A tryptophan on a β-strand, with a methionine two positions along and a charged helix nearby, marked the binding site on ribosomal protein S18-alanine N-acetyltransferase from a Dehalococcoidia bacterium. The starting design was a 71-residue minibinder that met this surface mainly through its second and third helices. All structures and binding effects described here were computational predictions, and none was measured experimentally.

Target sequence: MCNEDVSQVTEIDQEVFPTMWPPANYKRELGTRLAHYIVAHEIITATGGTEATVTDEGQYIAGFAGFWMMADEAHITNIAVRQSHHRRGIGELLLISMIDLALELGAHLITLEVRASNTAAQGLYHKYGLNQLHIRPGYYTDNKENALVLATEDITSAAFQQRLKRLKKAHARRWR

Starting binder sequence: QRFGFDISDFRDLLRRLKRRPSDGDEKNEEFEEIITEFLDENGIDIDDDNLSDDDQFYIWRFYRILERFLD

In silico complex, binder last:
């Protein structure tokens, strides 16, 4: 993610999280070495299909994700996809990319918060080995909904890596 | 007390981390360094009575993330 992406990333954040407070400041987060963000760009093919890829060129952004890295832990802050681009495997692609980036940066643990009501996101996270660690009561400021705090096992372990490899293959076959 | 976050909570956390080095808790020393670097990178003087709203919002975001690492 670069400065040119901030406008569209902010747009997506407001679309996906319209009631979240305080609002994220992505321009400021680019200045913080603890924060790491990626974007998924749309590619329009001559056959009328669209495909999301991760690039650093200023193009139409279908979604974004990021985490804060402290010690050996990557805490995912956002995975967000434009409503118009749902059901194309972009959210799963962003999660895979976050895991790969966290591994590259030396993380052993990935964590996040998710709304107790967001069972679709929970299902995706459990598929990738994120399991409930505890609950933060009233965490979300808009409706005082509880957050489930999810965490992986050690992501460098052979067991985690074997699962990740299988899931990446299945994702690639499904979303050719 | 804005937004259910009081900057004094963050200041109290910093004081607790600084007082605990004698307990041999190396994790607290690491978090103190991370917090110090965060404030320096953002040009934030945590003891300033006139912190901007933007600085306070960003401290709150950082504090909520930091709480995750301290649990």
């Amino acid at each position: 993610m670069c400065n040119e992406d901030v406008s569209q990333v902010t747009e997506i954040d407001q679309e996906v999280f319209p009631t979240m407070w305080p609002p994220a400041n992505y321009k400021r987060e680019l200045g913080t070495r603890l924060a790491h963000y990626i974007v998924a760009h749309e590619i329009i093919t001559a056959t009328g299909g669209t495909e999301a890829t991760v690039t650093d060129e200023g193009q139409y952004i279908a979604g974004f994700a990021g985490f804060w890295m402290m010690a050996d832990e990557a805490h995912i802050t956002n995975i967000a996809v434009r409503q118009s681009h749902h059901r194309r495997g972009i959210g799963e692609l962003l999660l895979i990319s976050m895991i790969d980036l966290a591994l590259e940066l030396g993380a052993h643990l990935i964590t996040l918060e998710v709304r107790a009501s967001n069972t679709a996101a929970q299902g995706l996270y459990h598929k990738y080995g994120l399991n409930q660690l505890h609950i933060r009561p009233g965490y979300y400021t808009d409706n005082k909904e509880n957050a489930l705090v999810l965490a992986t096992e050690d992501i460098t372990s052979a067991a985690f890596q074997q699962r990740l490899k299988r899931l990446k293959k299945a994702h690639a076959r499904r979303w050719r | 007390q804005r937004f259910g976050f009081d900057i004094s909570d963050f200041r109290d956390l910093l004081r607790r981390l600084k007082r605990r080095p004698s307990d041999g808790d190396e994790k607290n020393e690491e978090f103190e360094e991370i917090i110090t670097e965060f404030l320096d990178e953002n040009g934030i003087d945590i003891d300033d009575d006139n912190l901007s709203d933007d600085d306070q919002f960003y401290i709150w975001r950082f504090y909520r993330i930091l709480e995750r690492f301290l649990d």

Each candidate was made from the best design then available, called the parent, and compared with it. Replacements always refer to binder positions.

The first candidate carried E41D in helix 2, where the glutamate lay against target R33 and formed a salt bridge with it. Predicted affinity held steady, and the parent was kept. The shorter aspartate preserved the salt bridge, touched target T32 and hydrogen-bonded to the R33 backbone, suggesting that either acid could reach this loop.

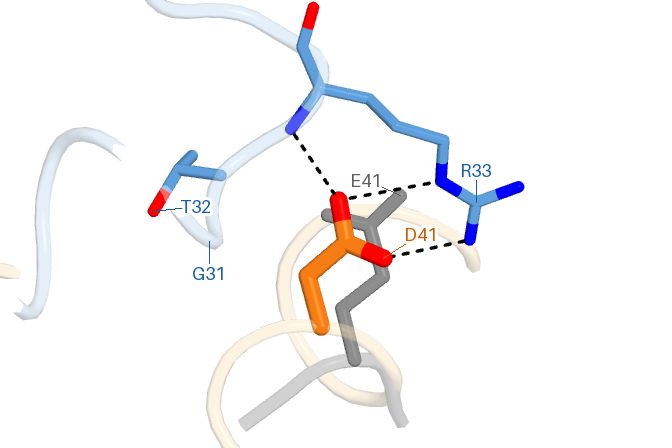
E41D beside target G31, T32 and R33, with the old side chain in gray, the new one in orange and target residues in blue. These views use one predicted model apiece and draw its polar contacts as dashes; the discussion ignores those that don't recur across predictions.

R68L, in helix 3, removed an arginine that paired with target E73 and contacted target H75, V149 and the like-charged R136. The replacement appeared neutral for modelled binding and was not retained. Leucine touched only V149, while binder K27 formed salt bridges with target D72 and E73, which may have offset the lost pairing.

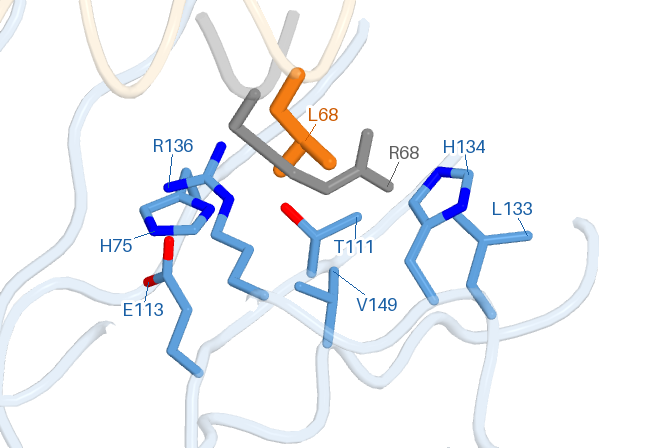
R68L with target H75, T111, E113, L133, H134, R136 and V149.

E37I replaced a helix 2 glutamate that formed a salt bridge with target R33. This variant was predicted to bind better and became the parent. Isoleucine only grazed R33, and binder I34 gained contact with target A71. The salt bridge was evidently dispensable, but these contacts did not clearly explain the gain.

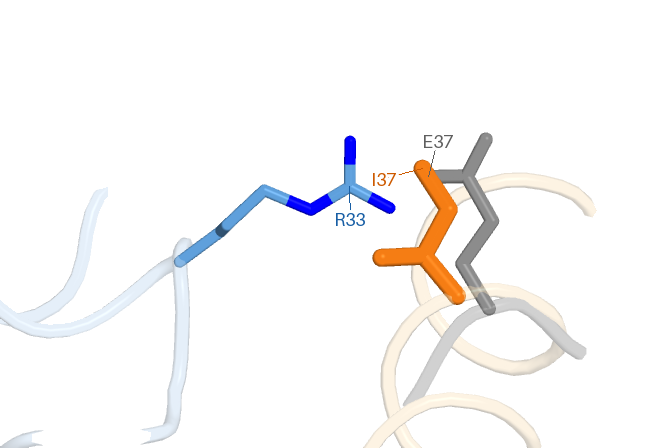
E37I next to target R33.

The next candidate combined E30R, I37L, Y58F and R68Q. In the parent, E30 and I37 brushed target A71 and R33, respectively; Y58 rested on target R28, E29 and W68 and hydrogen-bonded to T32; and R68 paired with target E73 and touched T111. The prediction was a regression, and the set was discarded. R30 lay against A71, L37 made no lasting contact, and Q68 hydrogen-bonded to target H75 and E113. F58 kept the ring contacts but lacked the hydrogen-bonding hydroxyl, a possible cost that could not be separated from the other changes.

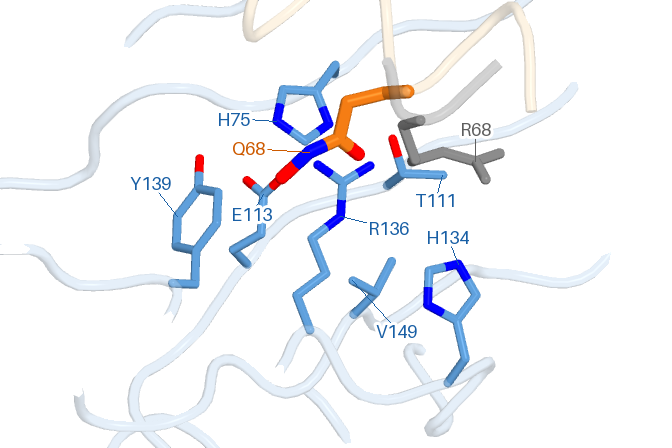
R68Q with target H75, T111, E113, H134, R136, Y139 and V149.

I34D put an acid in place of a helix 2 isoleucine that contacted target L34, M70 and A71. Predicted affinity rose, and the replacement was carried forward. Aspartate touched only L34, but binder K27 and F31 now met A71, and binder I35 met M70. The benefit may have come from a resettling of the helix against that patch.

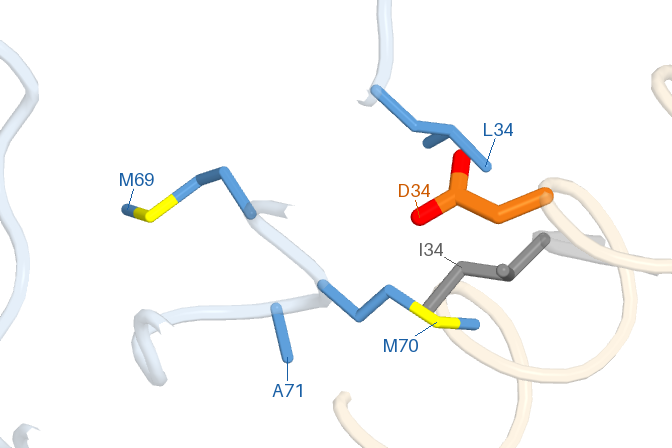
I34D with target L34, M69, M70 and A71.

R61N shortened a helix 3 arginine that formed a salt bridge with target E29 and lay along target W68 and T77. It appeared to harm modelled binding severely and was rejected. Asparagine retained only the W68 contact. The hydrogen bond from binder Y58 to E29 and the salt bridge from binder D54 to target R28 also disappeared, suggesting that the long, positive side chain supported a wider polar network.

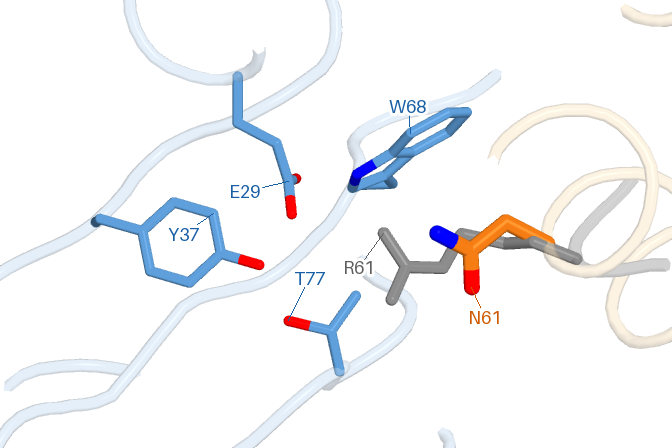
R61N with target E29, Y37, W68 and T77.

F31M, Y58Q, R64K and E67S were introduced together. F31 had covered target M70 and A71, and Y58 had contacted target N25, R28, E29 and W68, hydrogen-bonding to E29 and the N25 backbone. R64 had paired with target E113 and engaged R136 and Y139, while E67 only skimmed R136. The variant was predicted to bind far worse and was dropped. M31 kept only M70, Q58 exchanged the tyrosine's hydrogen bonds for one to target T32, K64 kept only the E113 salt bridge, and S67 remained peripheral. Contact thinned at several places, so no single cause could be assigned.

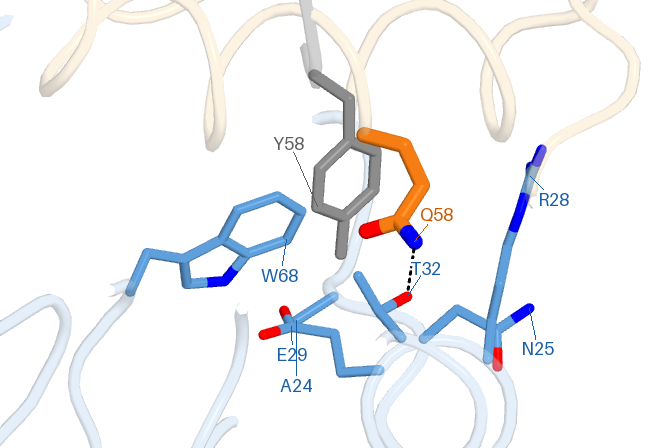
Y58Q with target A24, N25, R28, E29, T32 and W68.

F3K altered the binder's N-terminal loop, where phenylalanine rested on target W21 and P22. The computed result was essentially unchanged, and the parent stood. Lysine made only glancing contact with target T141, implying that the aromatic contact at this edge contributed little.

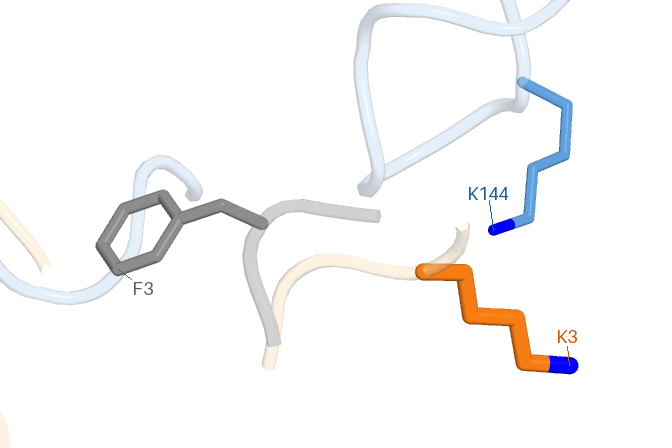
F3K near target K144, with the old binder superimposed on the new pose.

E30K and F38L were paired in helix 2, where E30 touched target A71 and F38 lay against target R28, T32 and W68. Predicted affinity fell sharply, and the pair was not kept. K30 still touched A71, whereas L38 contacted target L34 and W68 but no longer R28 or T32. The smaller side chain may have left that space underfilled, although the charge reversal at position 30 could also have been responsible.

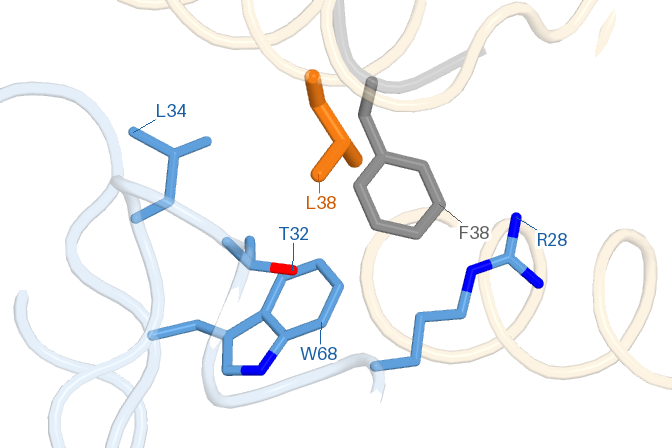
F38L with target R28, T32, L34 and W68.

F57Y added a hydroxyl to a helix 3 ring that sat against target A24. Modelled binding appeared to suffer greatly, and the replacement was rejected. Tyrosine kept A24 and also reached target P22, so the contacts did not account for the result. One possibility was that the hydroxyl paid a desolvation cost beside these nonpolar residues without finding a partner.

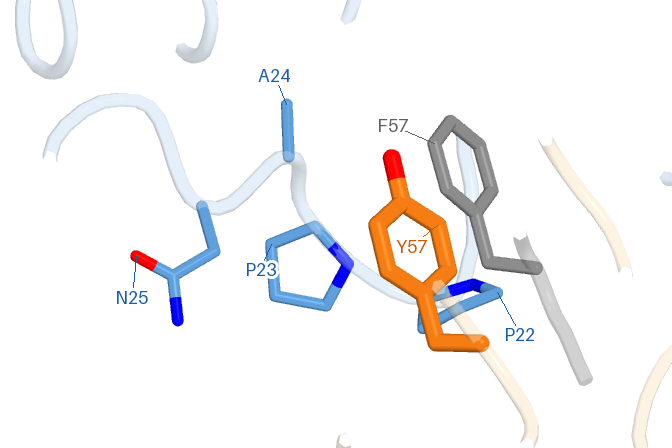
F57Y with target P22, P23, A24 and N25.

F62L and R64N were combined in helix 3. F62 had contacted target L34, W68 and M70, while R64 had bound target E113 and Y139 but lay close to the positive charge of target R136. The variant was predicted to bind better and became the parent. L62 retained W68 and M70. N64 gave up E113 and Y139 but still lay against R136, with a backbone hydrogen bond. Relief of charge repulsion was a plausible reason, though neither replacement was tested alone.

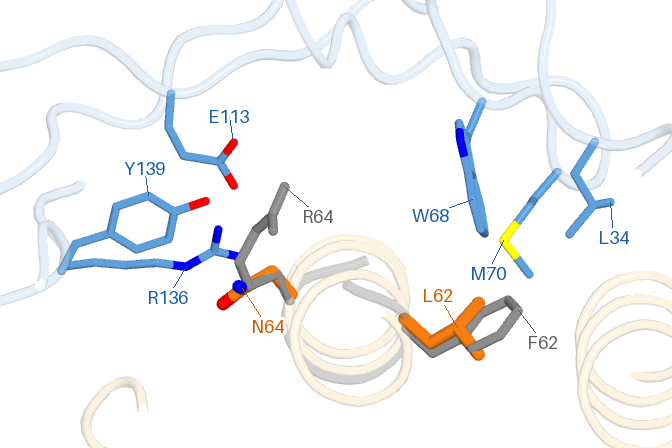
R64N and F62L with target L34, W68, M70, E113, R136 and Y139.

Another candidate carried F31M, Y58D, I65Y and E67W. In the parent, F31 covered target M70 and A71, Y58 spanned target N25, R28, E29 and W68, I65 contacted target W68, M70 and H75, and E67 paired with target R136. The model indicated a large regression, and the parent was retained. M31 lost steady contact, and D58 paired with R28 but brought a negative charge close to E29. Y65 met M70 and target E73 while leaving W68 and H75, and W67 lay on target H134 and R136 without a salt bridge. Any of these changes could have contributed.

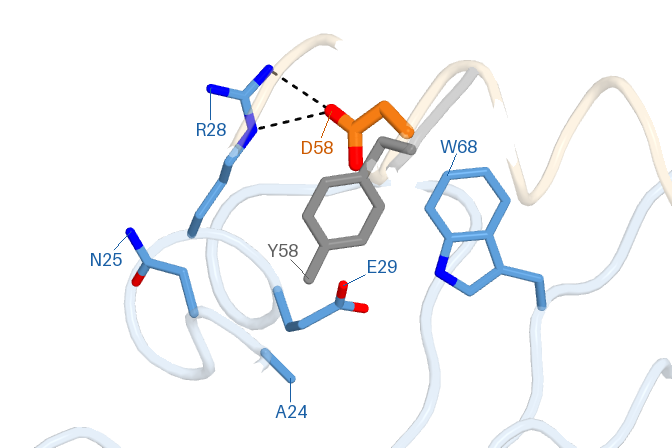
Y58D with target A24, N25, R28, E29 and W68.

R61Y exchanged the arginine that paired with target E29 and contacted target W68 and T77 for an aromatic residue. Predicted affinity dropped steeply, and the candidate was discarded. Tyrosine kept W68 and T77 and added target H75, but formed no salt bridge. Together with R61N, this suggested that neither polarity nor bulk could substitute for a positive charge reaching E29.

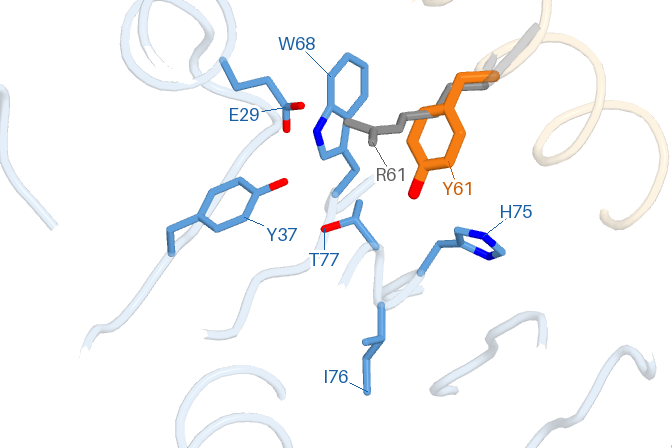
R61Y with target E29, Y37, W68, H75, I76 and T77.

Y58H, L62F, N64F and I65E all fell in helix 3. Y58 had hydrogen-bonded to target E29 and the N25 backbone, L62 and I65 had both lain on target W68 and M70, and N64 had engaged target R136. The set appeared highly damaging to modelled binding and was rejected. The binder could not be placed reliably, so no new contacts could be described. Placing an acid on the nonpolar patch while losing the tyrosine might have been disruptive, but this remained conjecture.

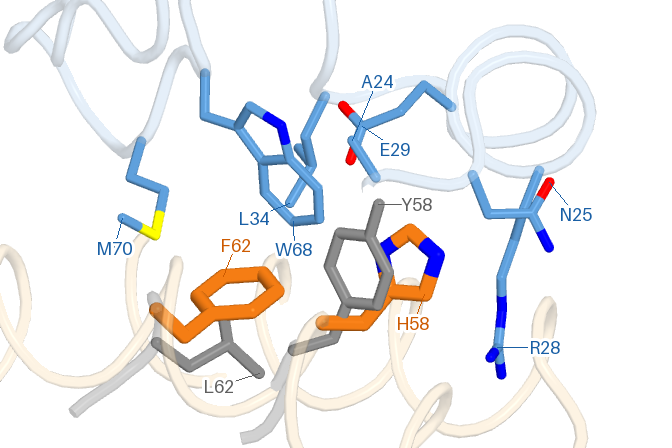
Y58H and L62F with target A24, N25, R28, E29, L34, W68 and M70.

Q1S, F38L, N42F and D54E formed the next set. Q1 had no stable target contact, F38 lay on target T32, L34 and W68, N42 hydrogen-bonded to target R28, and D54 hydrogen-bonded to target N25 and paired with R28. This variant was predicted to bind better and was adopted. S1 stayed clear of the target, E54 preserved the aspartate's interactions, and L38 added target M70. F42 spread across target R28, E29, T32 and W68, with a backbone hydrogen bond to R28. Its ring may have filled space beside the smaller L38, which would fit the different result of F38L with E30K, but no replacement was isolated.

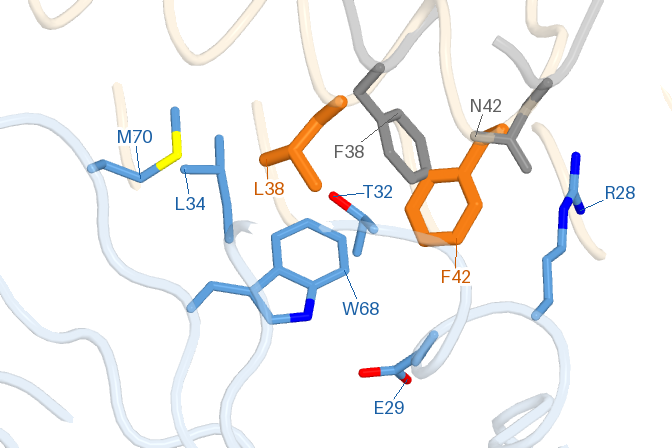
F38L and N42F with target R28, E29, T32, L34, W68 and M70.

G4D, E41D, W60M and D71Q were then combined. G4 had no persistent target contact, E41 engaged target T32 and R33, W60 rested on target Y139, and D71 grazed target H134. The prediction showed no appreciable change, and the parent was kept. D4 formed a salt bridge with target K144, D41 held T32 but lost R33, and neither M60 nor Q71 made steady contact. The gains and losses may have cancelled, or each may have been small.

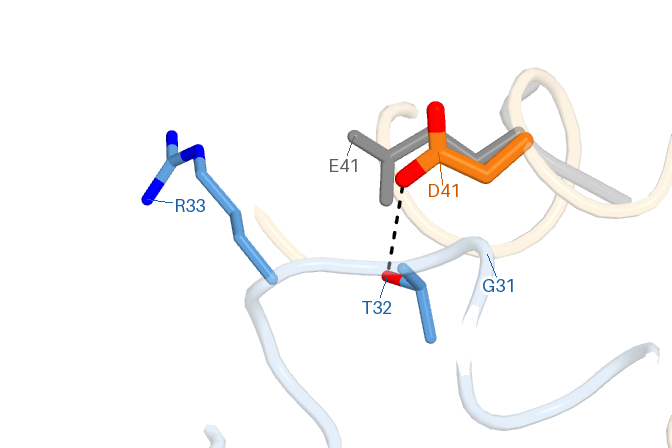
E41D with target G31, T32 and R33.

The best design overall carried Q1S, I34D, E37I, F38L, N42F, D54E, F62L and R64N. It was predicted to bind far better than the starting design, and its interface was modelled with confidence.

Final binder sequence: SRFGFDISDFRDLLRRLKRRPSDGDEKNEEFEEDITILLDEFGIDIDDDNLSDEDQFYIWRLYNILERFLD

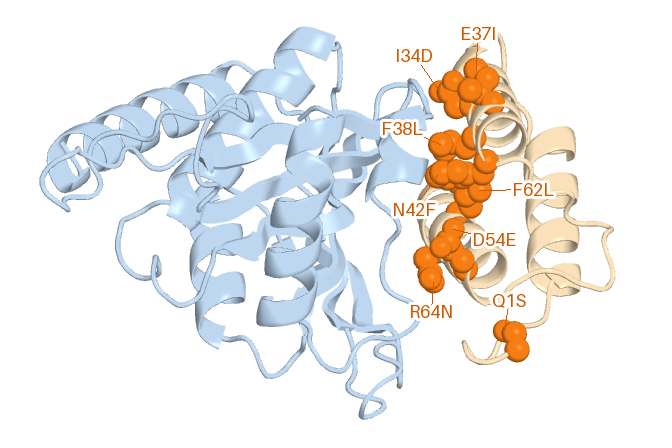
The whole final complex, with the target in pale blue, the binder in pale orange and side chains that differ from the start as orange spheres.

The predictions favored a nonpolar cover over target W68, M70 and H75, supplied by binder F31, I35, L38, F42, L62 and I65, with matched polar groups beside it. The clearest requirements were arginine at binder position 61, reaching target E29, and phenylalanine rather than tyrosine at 57, against target P22 and A24. Tyrosine at 58, contacting W68 and hydrogen-bonding to E29, also appeared preferable, although it was only replaced alongside other residues.

Around this core, the models favored aspartate over isoleucine at binder position 34 and isoleucine over glutamate at 37. The best design also placed acids at 54 and 55 against target R28, an acid at 41 against target R33, and a neutral asparagine at 64 beside target R136. Positions 3, 41 and 68 tolerated the single replacements tried. The changes to avoid, by these predictions, were removing the charge at 61, adding a hydroxyl at 57 and, less certainly, replacing Y58 or F31, or shrinking residue 38 without a larger neighbor at 42.